Mutating a minibinder against a Barstar family protein, one trial at a time

The target is a Barstar family protein from Bacillales; the sequence used may be only one domain of it.

Target sequence: MKMLDGILMLQEPYIHLLVGEQESFDEIAEKNSYATNNESEVFLTVIEGNNCITPEHLMKEFAKKLKFPNYFGENWAAFDECINDLDWLDSEKYVLFIRNSDKLLLQNEEFNVFVDILNSAINEWVSGREYDSFPTPPTPFHVVLHCEKENEEKLDSILSNKNINKFEKIQI

Starting binder sequence: MERLNKEEKYELRLKYLKEFVRMIVGDEEIAKKYEKKLEELDSEELKELHWRVKYFRRRFFGR

Structure prediction before any mutation:
């Protein structure tokens, strides 16, 4: 089975941890970006974990890469609203590559808030939303995390200790 | 469930905002006046207002 062959499908796992050198991760992200470039129904972007050290920087990085609207207030409630909306992207499938995920909110207690919001967003996109919010059909939403080998155990432990979606781990 | 097209999204946002106006405005003639003003908004204006009202309601009413 080819690596990451399900990232455009309504198919578990929705979270993927790639362990290896940044250059290998970048090649994989570039290949998938190129493969989907002419597919208007797919939105694929790369988030840089080194730009997400604080909540403020994280929100600016996501707003830039996911094209959050100019009325985005840089707080967790607004972030939660935007990540669950994405209507401005006009897409039917989402893939978020997060480079250097072990640097994201490093040593920051708000990491748990981010993980909870992202995991909840995955669940809502995949399950679909009914009329109590803006309705959306079941939608593929995949997150591809990256860390270098020396940070594997730390990130794996964090992800395993959270009550989140199942994830796969791939050495690259 | 099928993905909503642009026109369906506009109408859904408009419906949501009209329901909000009815919730906060007790006078029927005043409410109808505001509902007509909502109908004059273009798609981008309606999207922004819809987002702001959703955000407000979640903070204050816990939708």
């Amino acid at each position: 089975m080819k690596m990451l062959d399900g990232i455009l499908m309504l198919q578990e796992p929705y979270i993927h941890l790639l362990v290896g050198e940044q250059e290998s991760f970048d090649e994989i992200a570039e290949k998938n970006s190129y493969a989907t470039n002419n597919e208007s129904e797919v939105f694929l972007t790369v988030i840089e974990g080194n730009n997400c050290i604080t909540p403020e920087h994280l929100m600016k990085e996501f707003a830039k890469k996911l094209k959050f609207p100019n009325y985005f207030g840089e707080n967790w409630a607004a972030f939660d609203e935007c990540i669950n909306d994405l209507d401005w992207l006009d897409s039917e499938k989402y893939v978020l590559f997060i480079r250097n995920s072990d640097k994201l909110l490093l040593q920051n207690e708000e990491f748990n808030v981010f993980v909870d919001i992202l995991n909840s967003a995955i669940n809502e996109w995949v399950s679909g939303r009914e009329y109590d919010s803006f309705p959306t059909p079941p939608t593929p939403f995949h997150v591809v995390l990256h860390c270098e080998k020396e940070n594997e155990e730390k990130l794996d432990s964090i992800l395993s200790n959270k009550n989140i979606n199942k994830f796969e781990k791939i050495q690259i | 469930m099928e993905r909503l097209n642009k026109e369906e999204k506009y109408e859904l946002r408009l419906k949501y905002l009209k329901e909000f106006v009815r919730m906060i405005v007790g006078d029927e003639e005043i409410a109808k006046k505001y509902e007509k003003k909502l109908e004059e908004l273009d798609s981008e204006e309606l999207k922004e207002l819809h987002w702001r009202v959703k955000y407000f309601r979640r903070r204050f009413f816990g939708r």

Every structure and every outcome below was computed, with the modelled complexes judged at their binding interface, and nothing here was measured in a lab.

1. Per the run, Y16F appeared to compromise predicted binding when made in the starting binder. Position 16 is in the binder's first helix, and the mutation removes only the tyrosine's hydroxyl, leaving the aromatic ring. Neither the starting binder nor the mutant was placed on the target with any confidence, so there were no reliable contacts to compare and the drop can't be traced to a particular interaction. The starting binder stayed the running best.

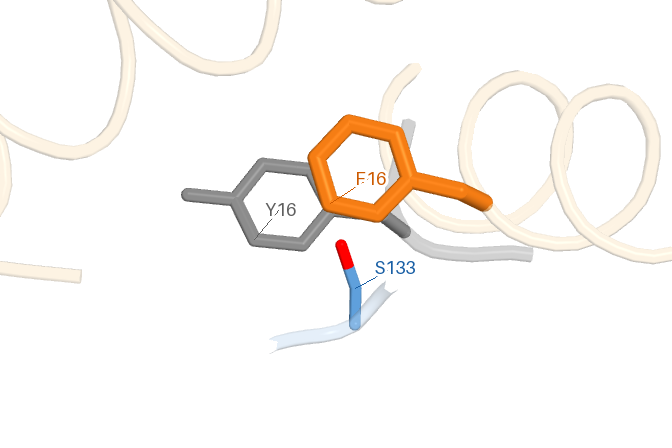
Close-up of Y16F, with the old side chain in gray, the new one in orange and target residue S133 in blue. Each close-up shows one of several predicted models, with close polar atoms joined by dashes; a bond that most other predictions lack is treated as absent in the text.

2. Predicted binding to the target under E48Q was impaired. E48 is in the binder's third helix, and glutamine has nearly the same size and shape but no negative charge. The model again gave no trustworthy placement before or after, so the contacts don't say why losing that charge should matter. The starting binder was kept.

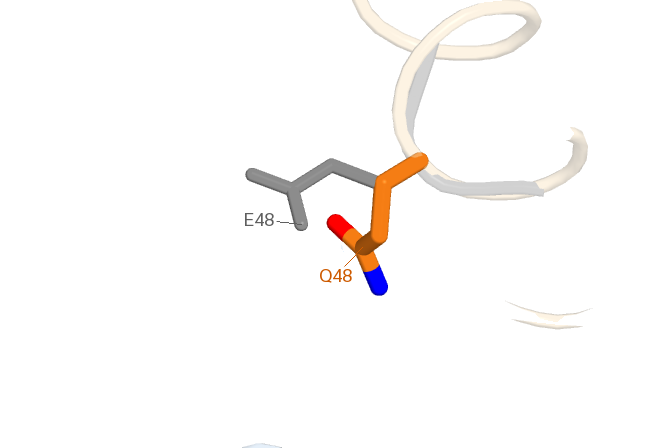
Close-up of E48Q, with the old binder laid onto the new pose and no target residue close enough to be drawn.

3. Predicted affinity following K9M turned out lower. K9 is on the first helix, and methionine swaps a long, positively charged side chain for a long, uncharged, greasy one. With no dependable pose on either side of the change, the cause stays open. The running best was still the starting binder.

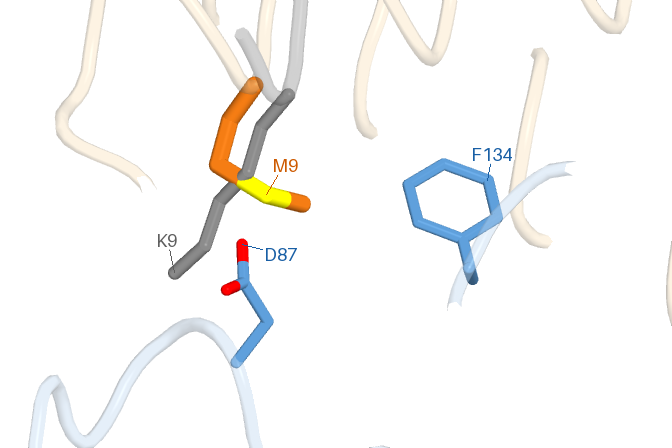
Close-up of K9M, with target residues D87 and F134.

4. Change: S43K, on the third helix. Effect on the binder's predicted hold on the target: neither tighter nor looser. A small polar side chain became a long, positively charged one, but the binder still had no settled position on the target, and no contact was seen that could explain a gain or a loss. The mutation wasn't carried forward.

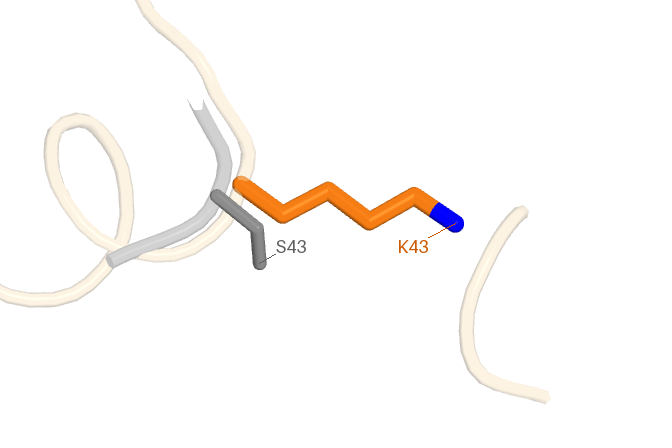
Close-up of S43K, with no target residue close enough to be drawn.

5. Per the run, W51I appeared to boost predicted binding, and by a large margin. Position 51 is on the third helix. With W51 the binder had no reliable pose; with I51 it had one, and the isoleucine sat against D87 and W88 of the target. One plausible reading is that the smaller aliphatic side chain fits beside the target's W88 where a bulky tryptophan did not, though without a reliable earlier pose that can't be checked. W51I became the running best, and every later mutant carries it.

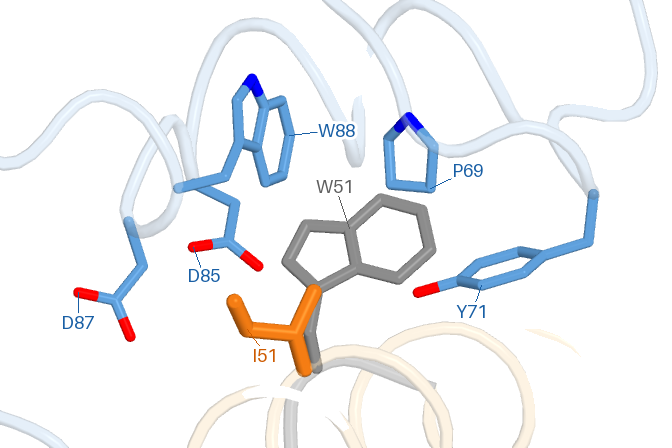
Close-up of W51I, with the old binder laid onto the new pose and target residues P69, Y71, D85, D87 and W88.

6. Predicted binding to the target under M1I was impaired. M1 is in the loop at the start of the binder, and in the running best it lay against E130, P135, T136 and P137 of the target. I1 kept E130 and the two prolines but lost T136. Methionine is longer and more flexible than isoleucine, so it probably covers this stretch of the target more fully. M1 was retained.

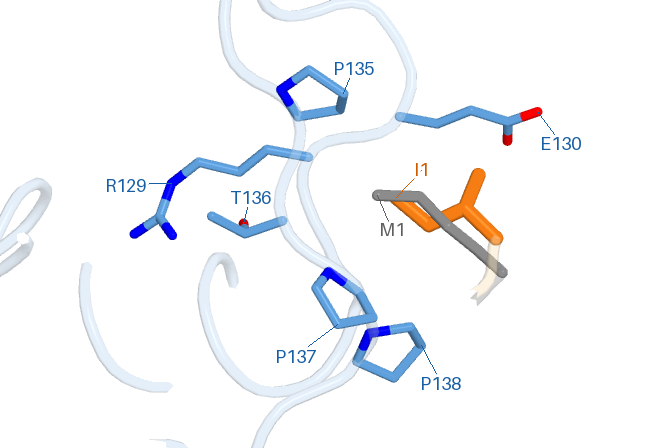
Close-up of M1I, with target residues R129, E130, P135, T136, P137 and P138.

7. Predicted affinity following R58Q turned out much lower. R58, on the third helix, made salt bridges with two acidic target residues, E81 and D132. Q58 still touched E81, but with no charge it could form neither salt bridge. Contacts elsewhere went too: M1 lost E130, and Y55 lost E81 and C82. The lost positive charge is the likeliest reason for the drop, with the other losses perhaps following from it. The running best was still the W51I binder.

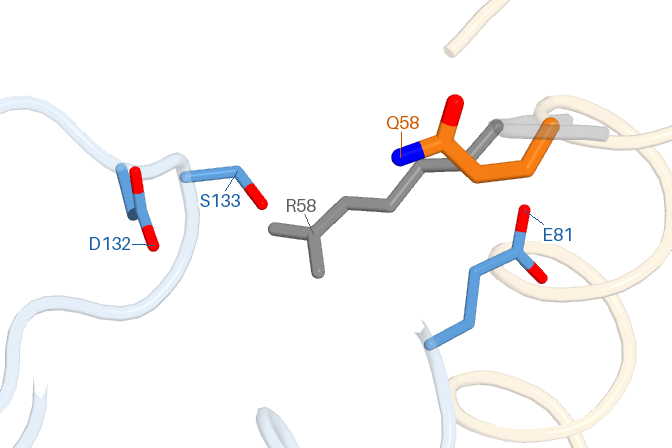
Close-up of R58Q, with target residues E81, D132 and S133.

8. Change: R3P, in the binder's leading loop. Effect on its predicted hold on the target: looser. R3 had a salt bridge with E92, a side-chain hydrogen bond to that residue's backbone, and contact with P137. P3 kept only P137. K54 gained a salt bridge with D87 in this model, while M1 lost E130. A small, uncharged proline probably can't make up for what the arginine did at E92, and the new salt bridge at K54 didn't offset the loss. R3 stayed in the running best.

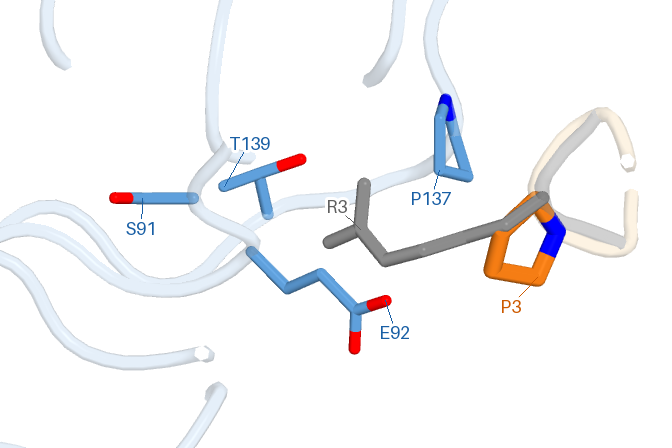
Close-up of R3P, with target residues S91, E92, P137 and T139.

9. Per the run, Y55K appeared to compromise predicted binding badly. Y55, on the third helix, was one of the best-connected residues in the running best: it lay against Y71, A78, E81 and C82, and its side chain hydrogen-bonded to the backbone of G73. With K55 the model no longer placed the binder with confidence. Lysine has no aromatic ring to fill a partly greasy site like this one, which may be why the interface didn't hold. Y55 was kept.

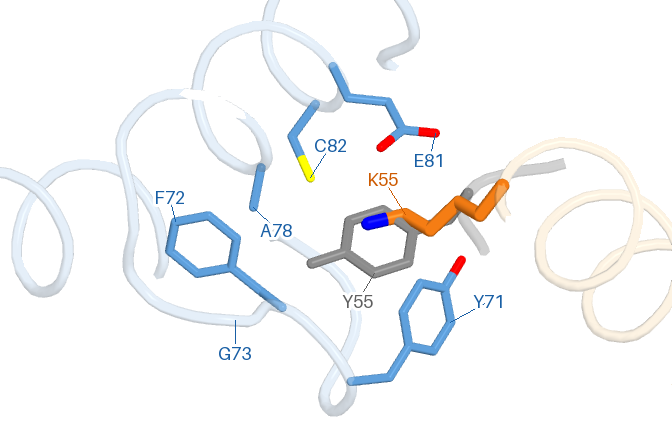
Close-up of Y55K, with target residues Y71, F72, G73, A78, E81 and C82.

10. Predicted binding to the target under R13N was severely impaired. R13, on the first helix, formed a salt bridge with the target's D87 and also rested against F134. Asparagine is polar but shorter and uncharged, so it can't make that salt bridge, and the confident pose disappeared. Loss of the positive charge facing D87 is the simplest explanation. The running best did not change.

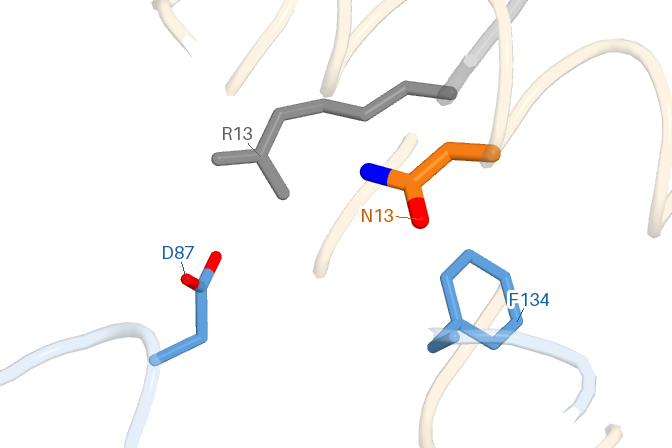
Close-up of R13N, with target residues D87 and F134.

11. Predicted affinity following R13Y turned out far lower. This mutant started from the same R13, with its salt bridge to D87 and its contact with F134. Tyrosine offers a large aromatic ring, which might have suited F134, but it has no positive charge for D87. The reliable pose was lost here as well, which again points to the charge. R13 stayed.

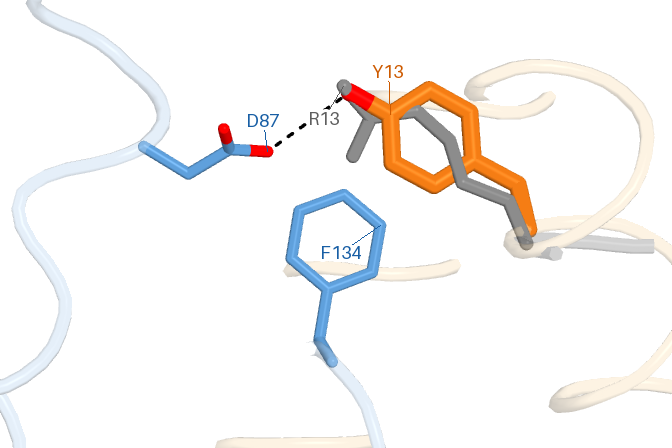
Close-up of R13Y, with target residues D87 and F134.

12. Change: R3W, back in the leading loop. Effect on the binder's predicted hold on the target: tighter. R3's salt bridge and hydrogen bond to E92 were both given up, but W3 still lay against E92 and P137 and added T136 and T139. Nearby, L4 gained contact with P135. The broad aromatic side chain probably gains more by covering this proline- and threonine-containing stretch than the arginine did through its charge; the small proline of R3P had lost the charge without adding any such cover. The running best now carried W51I and R3W.

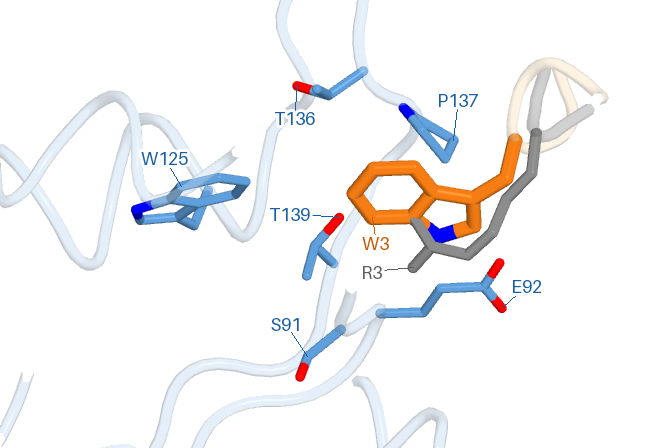
Close-up of R3W, with target residues S91, E92, W125, T136, P137 and T139.

13. Per the run, K54R appeared to compromise predicted binding. K54, on the third helix, had a salt bridge with the target's D85. R54 kept it and added a second one, to D87, so the local picture alone looks like a gain. Contacts were lost in the leading loop, though: M1 came away from T136 and P137, and W3 from E92. Those losses may outweigh the extra salt bridge, although the model doesn't show how the two are linked. K54 was kept.

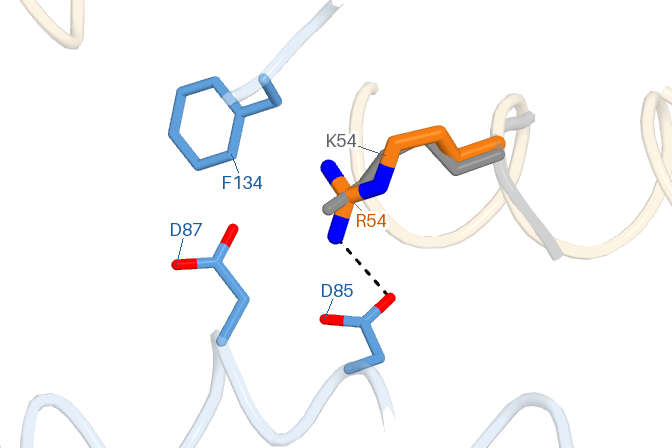
Close-up of K54R, with target residues D85, D87 and F134.

14. Predicted binding to the target under I24V was preserved. I24 is in the first helix and had no steady contact with the target, and neither did V24. Swapping one greasy side chain for a slightly smaller one, away from the interface, would be expected to change little. The mutation wasn't carried forward, so the running best kept I24.

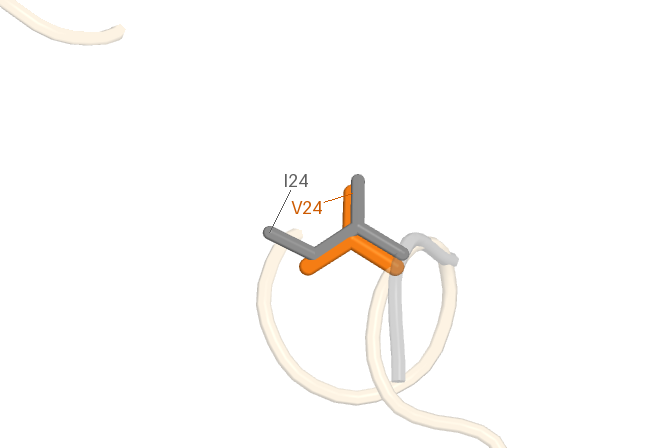
Close-up of I24V, with no target residue close enough to be drawn.

15. Predicted affinity following R13L turned out far lower. As before, R13 bridged to D87 and rested against F134. Leucine is greasy and could in principle suit F134, but it offers D87 nothing, and the confident pose vanished. Polar, aromatic and aliphatic replacements had now all failed here in the predictions, and what they share is the missing positive charge. R13 remained.

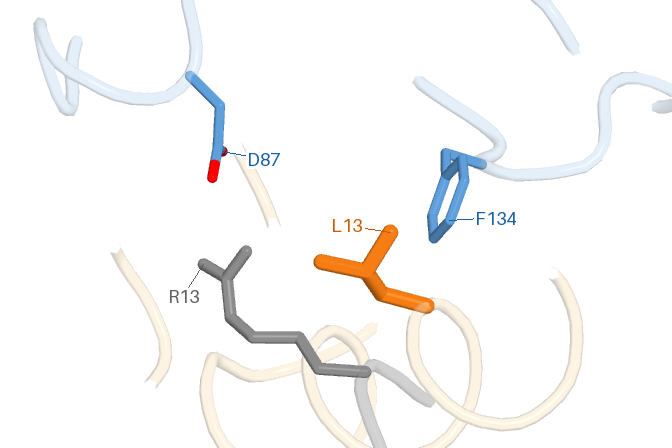
Close-up of R13L, with target residues D87 and F134.

16. Change: Y16F, this time in the binder carrying W51I and R3W. Effect on its predicted hold on the target: far looser. Both Y16 and F16 touched the target's S133, so the contact at the position itself doesn't explain the result. The differences were on the third helix. Y55 lost A78 and its hydrogen bond to the backbone of G73, picking up a hydrogen bond to D85 and contact with W88 instead, and I51 lost D87. Removing the hydroxyl may have let the binder settle differently, but that is a tentative reading. Y16 was kept.

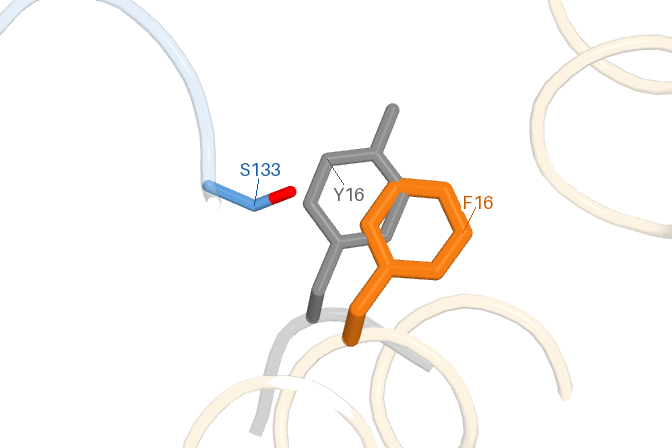
Close-up of Y16F in the later running best, with target residue S133.

17. Per the run, R59I appeared to boost predicted binding. R59, on the third helix, had only a marginal contact with the target's N75. I59 lay against A77 and A78 instead. A greasy side chain suits a pair of alanines better than a charged one does, which probably accounts for the gain, even though M1 lost its contact with E130. The running best now carried W51I, R3W and R59I.

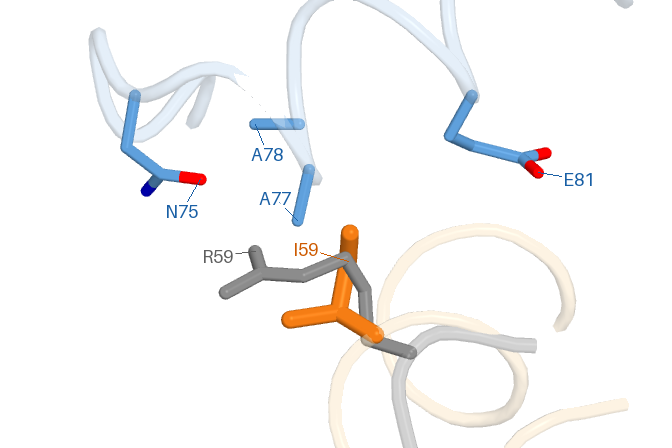
Close-up of R59I, with target residues N75, A77, A78 and E81.

18. Predicted binding to the target under R13Y was severely impaired, now in the binder that also carried R59I. R13 still had its salt bridge with D87 and its contact with F134, and Y13 again left the model without a reliable pose. The improvements at positions 3 and 59 did not make up for the missing charge. The running best was unchanged.

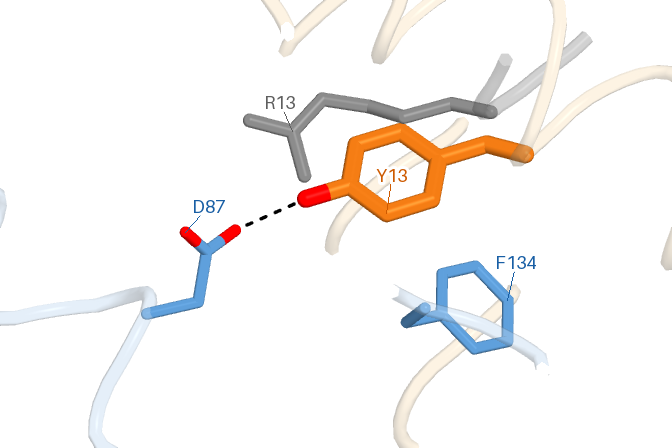
Close-up of R13Y in the later running best, with target residues D87 and F134.

The overall best was therefore the starting binder with W51I, R3W and R59I. It was predicted to bind far better than the start, with a confident interface, though whether it really binds is unknown.

Final binder sequence: MEWLNKEEKYELRLKYLKEFVRMIVGDEEIAKKYEKKLEELDSEELKELHIRVKYFRRIFFGR

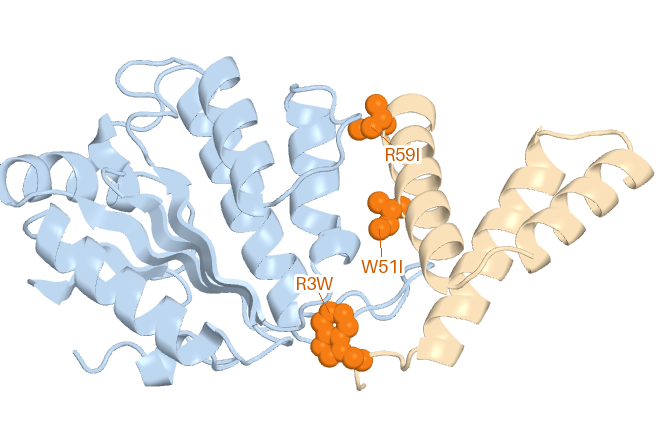
The whole final complex, with the target in pale blue, the binder in pale orange and the side chains that differ from the start as orange spheres.

What this target wants from a binder, as far as the predictions go, is positive charge facing its acidic residues and greasy or aromatic side chains over the surfaces between them. The clearest case is position 13, where the predictions favor arginine, bridging to D87 beside F134; asparagine, leucine and tyrosine all cost the pose. Position 58 also favors arginine, for E81 and D132. At position 54 lysine did better than arginine, so a second salt bridge is not automatically a gain.

On the third helix, position 55 favors tyrosine, which combines ring contacts with a hydrogen bond to the backbone of G73; lysine was a poor substitute. Position 51 favors isoleucine over tryptophan next to D87 and W88, and position 59 favors isoleucine over arginine against A77 and A78. In the leading loop, position 3 favors a broad tryptophan over arginine, and arginine over proline, while position 1 favors methionine over isoleucine along P135 to P137.

Some preferences come without a clear mechanism. Tyrosine beat phenylalanine at position 16 in both backgrounds, and E48 and K9 each did better than the one replacement tried, but the contacts don't show why. Positions 43 and 24 tolerated their mutations and look like poor places to seek gains. The main things to avoid are removing the positive charge at 13 or 58, and judging a mutation by its own new contact without checking what the rest of the interface lost.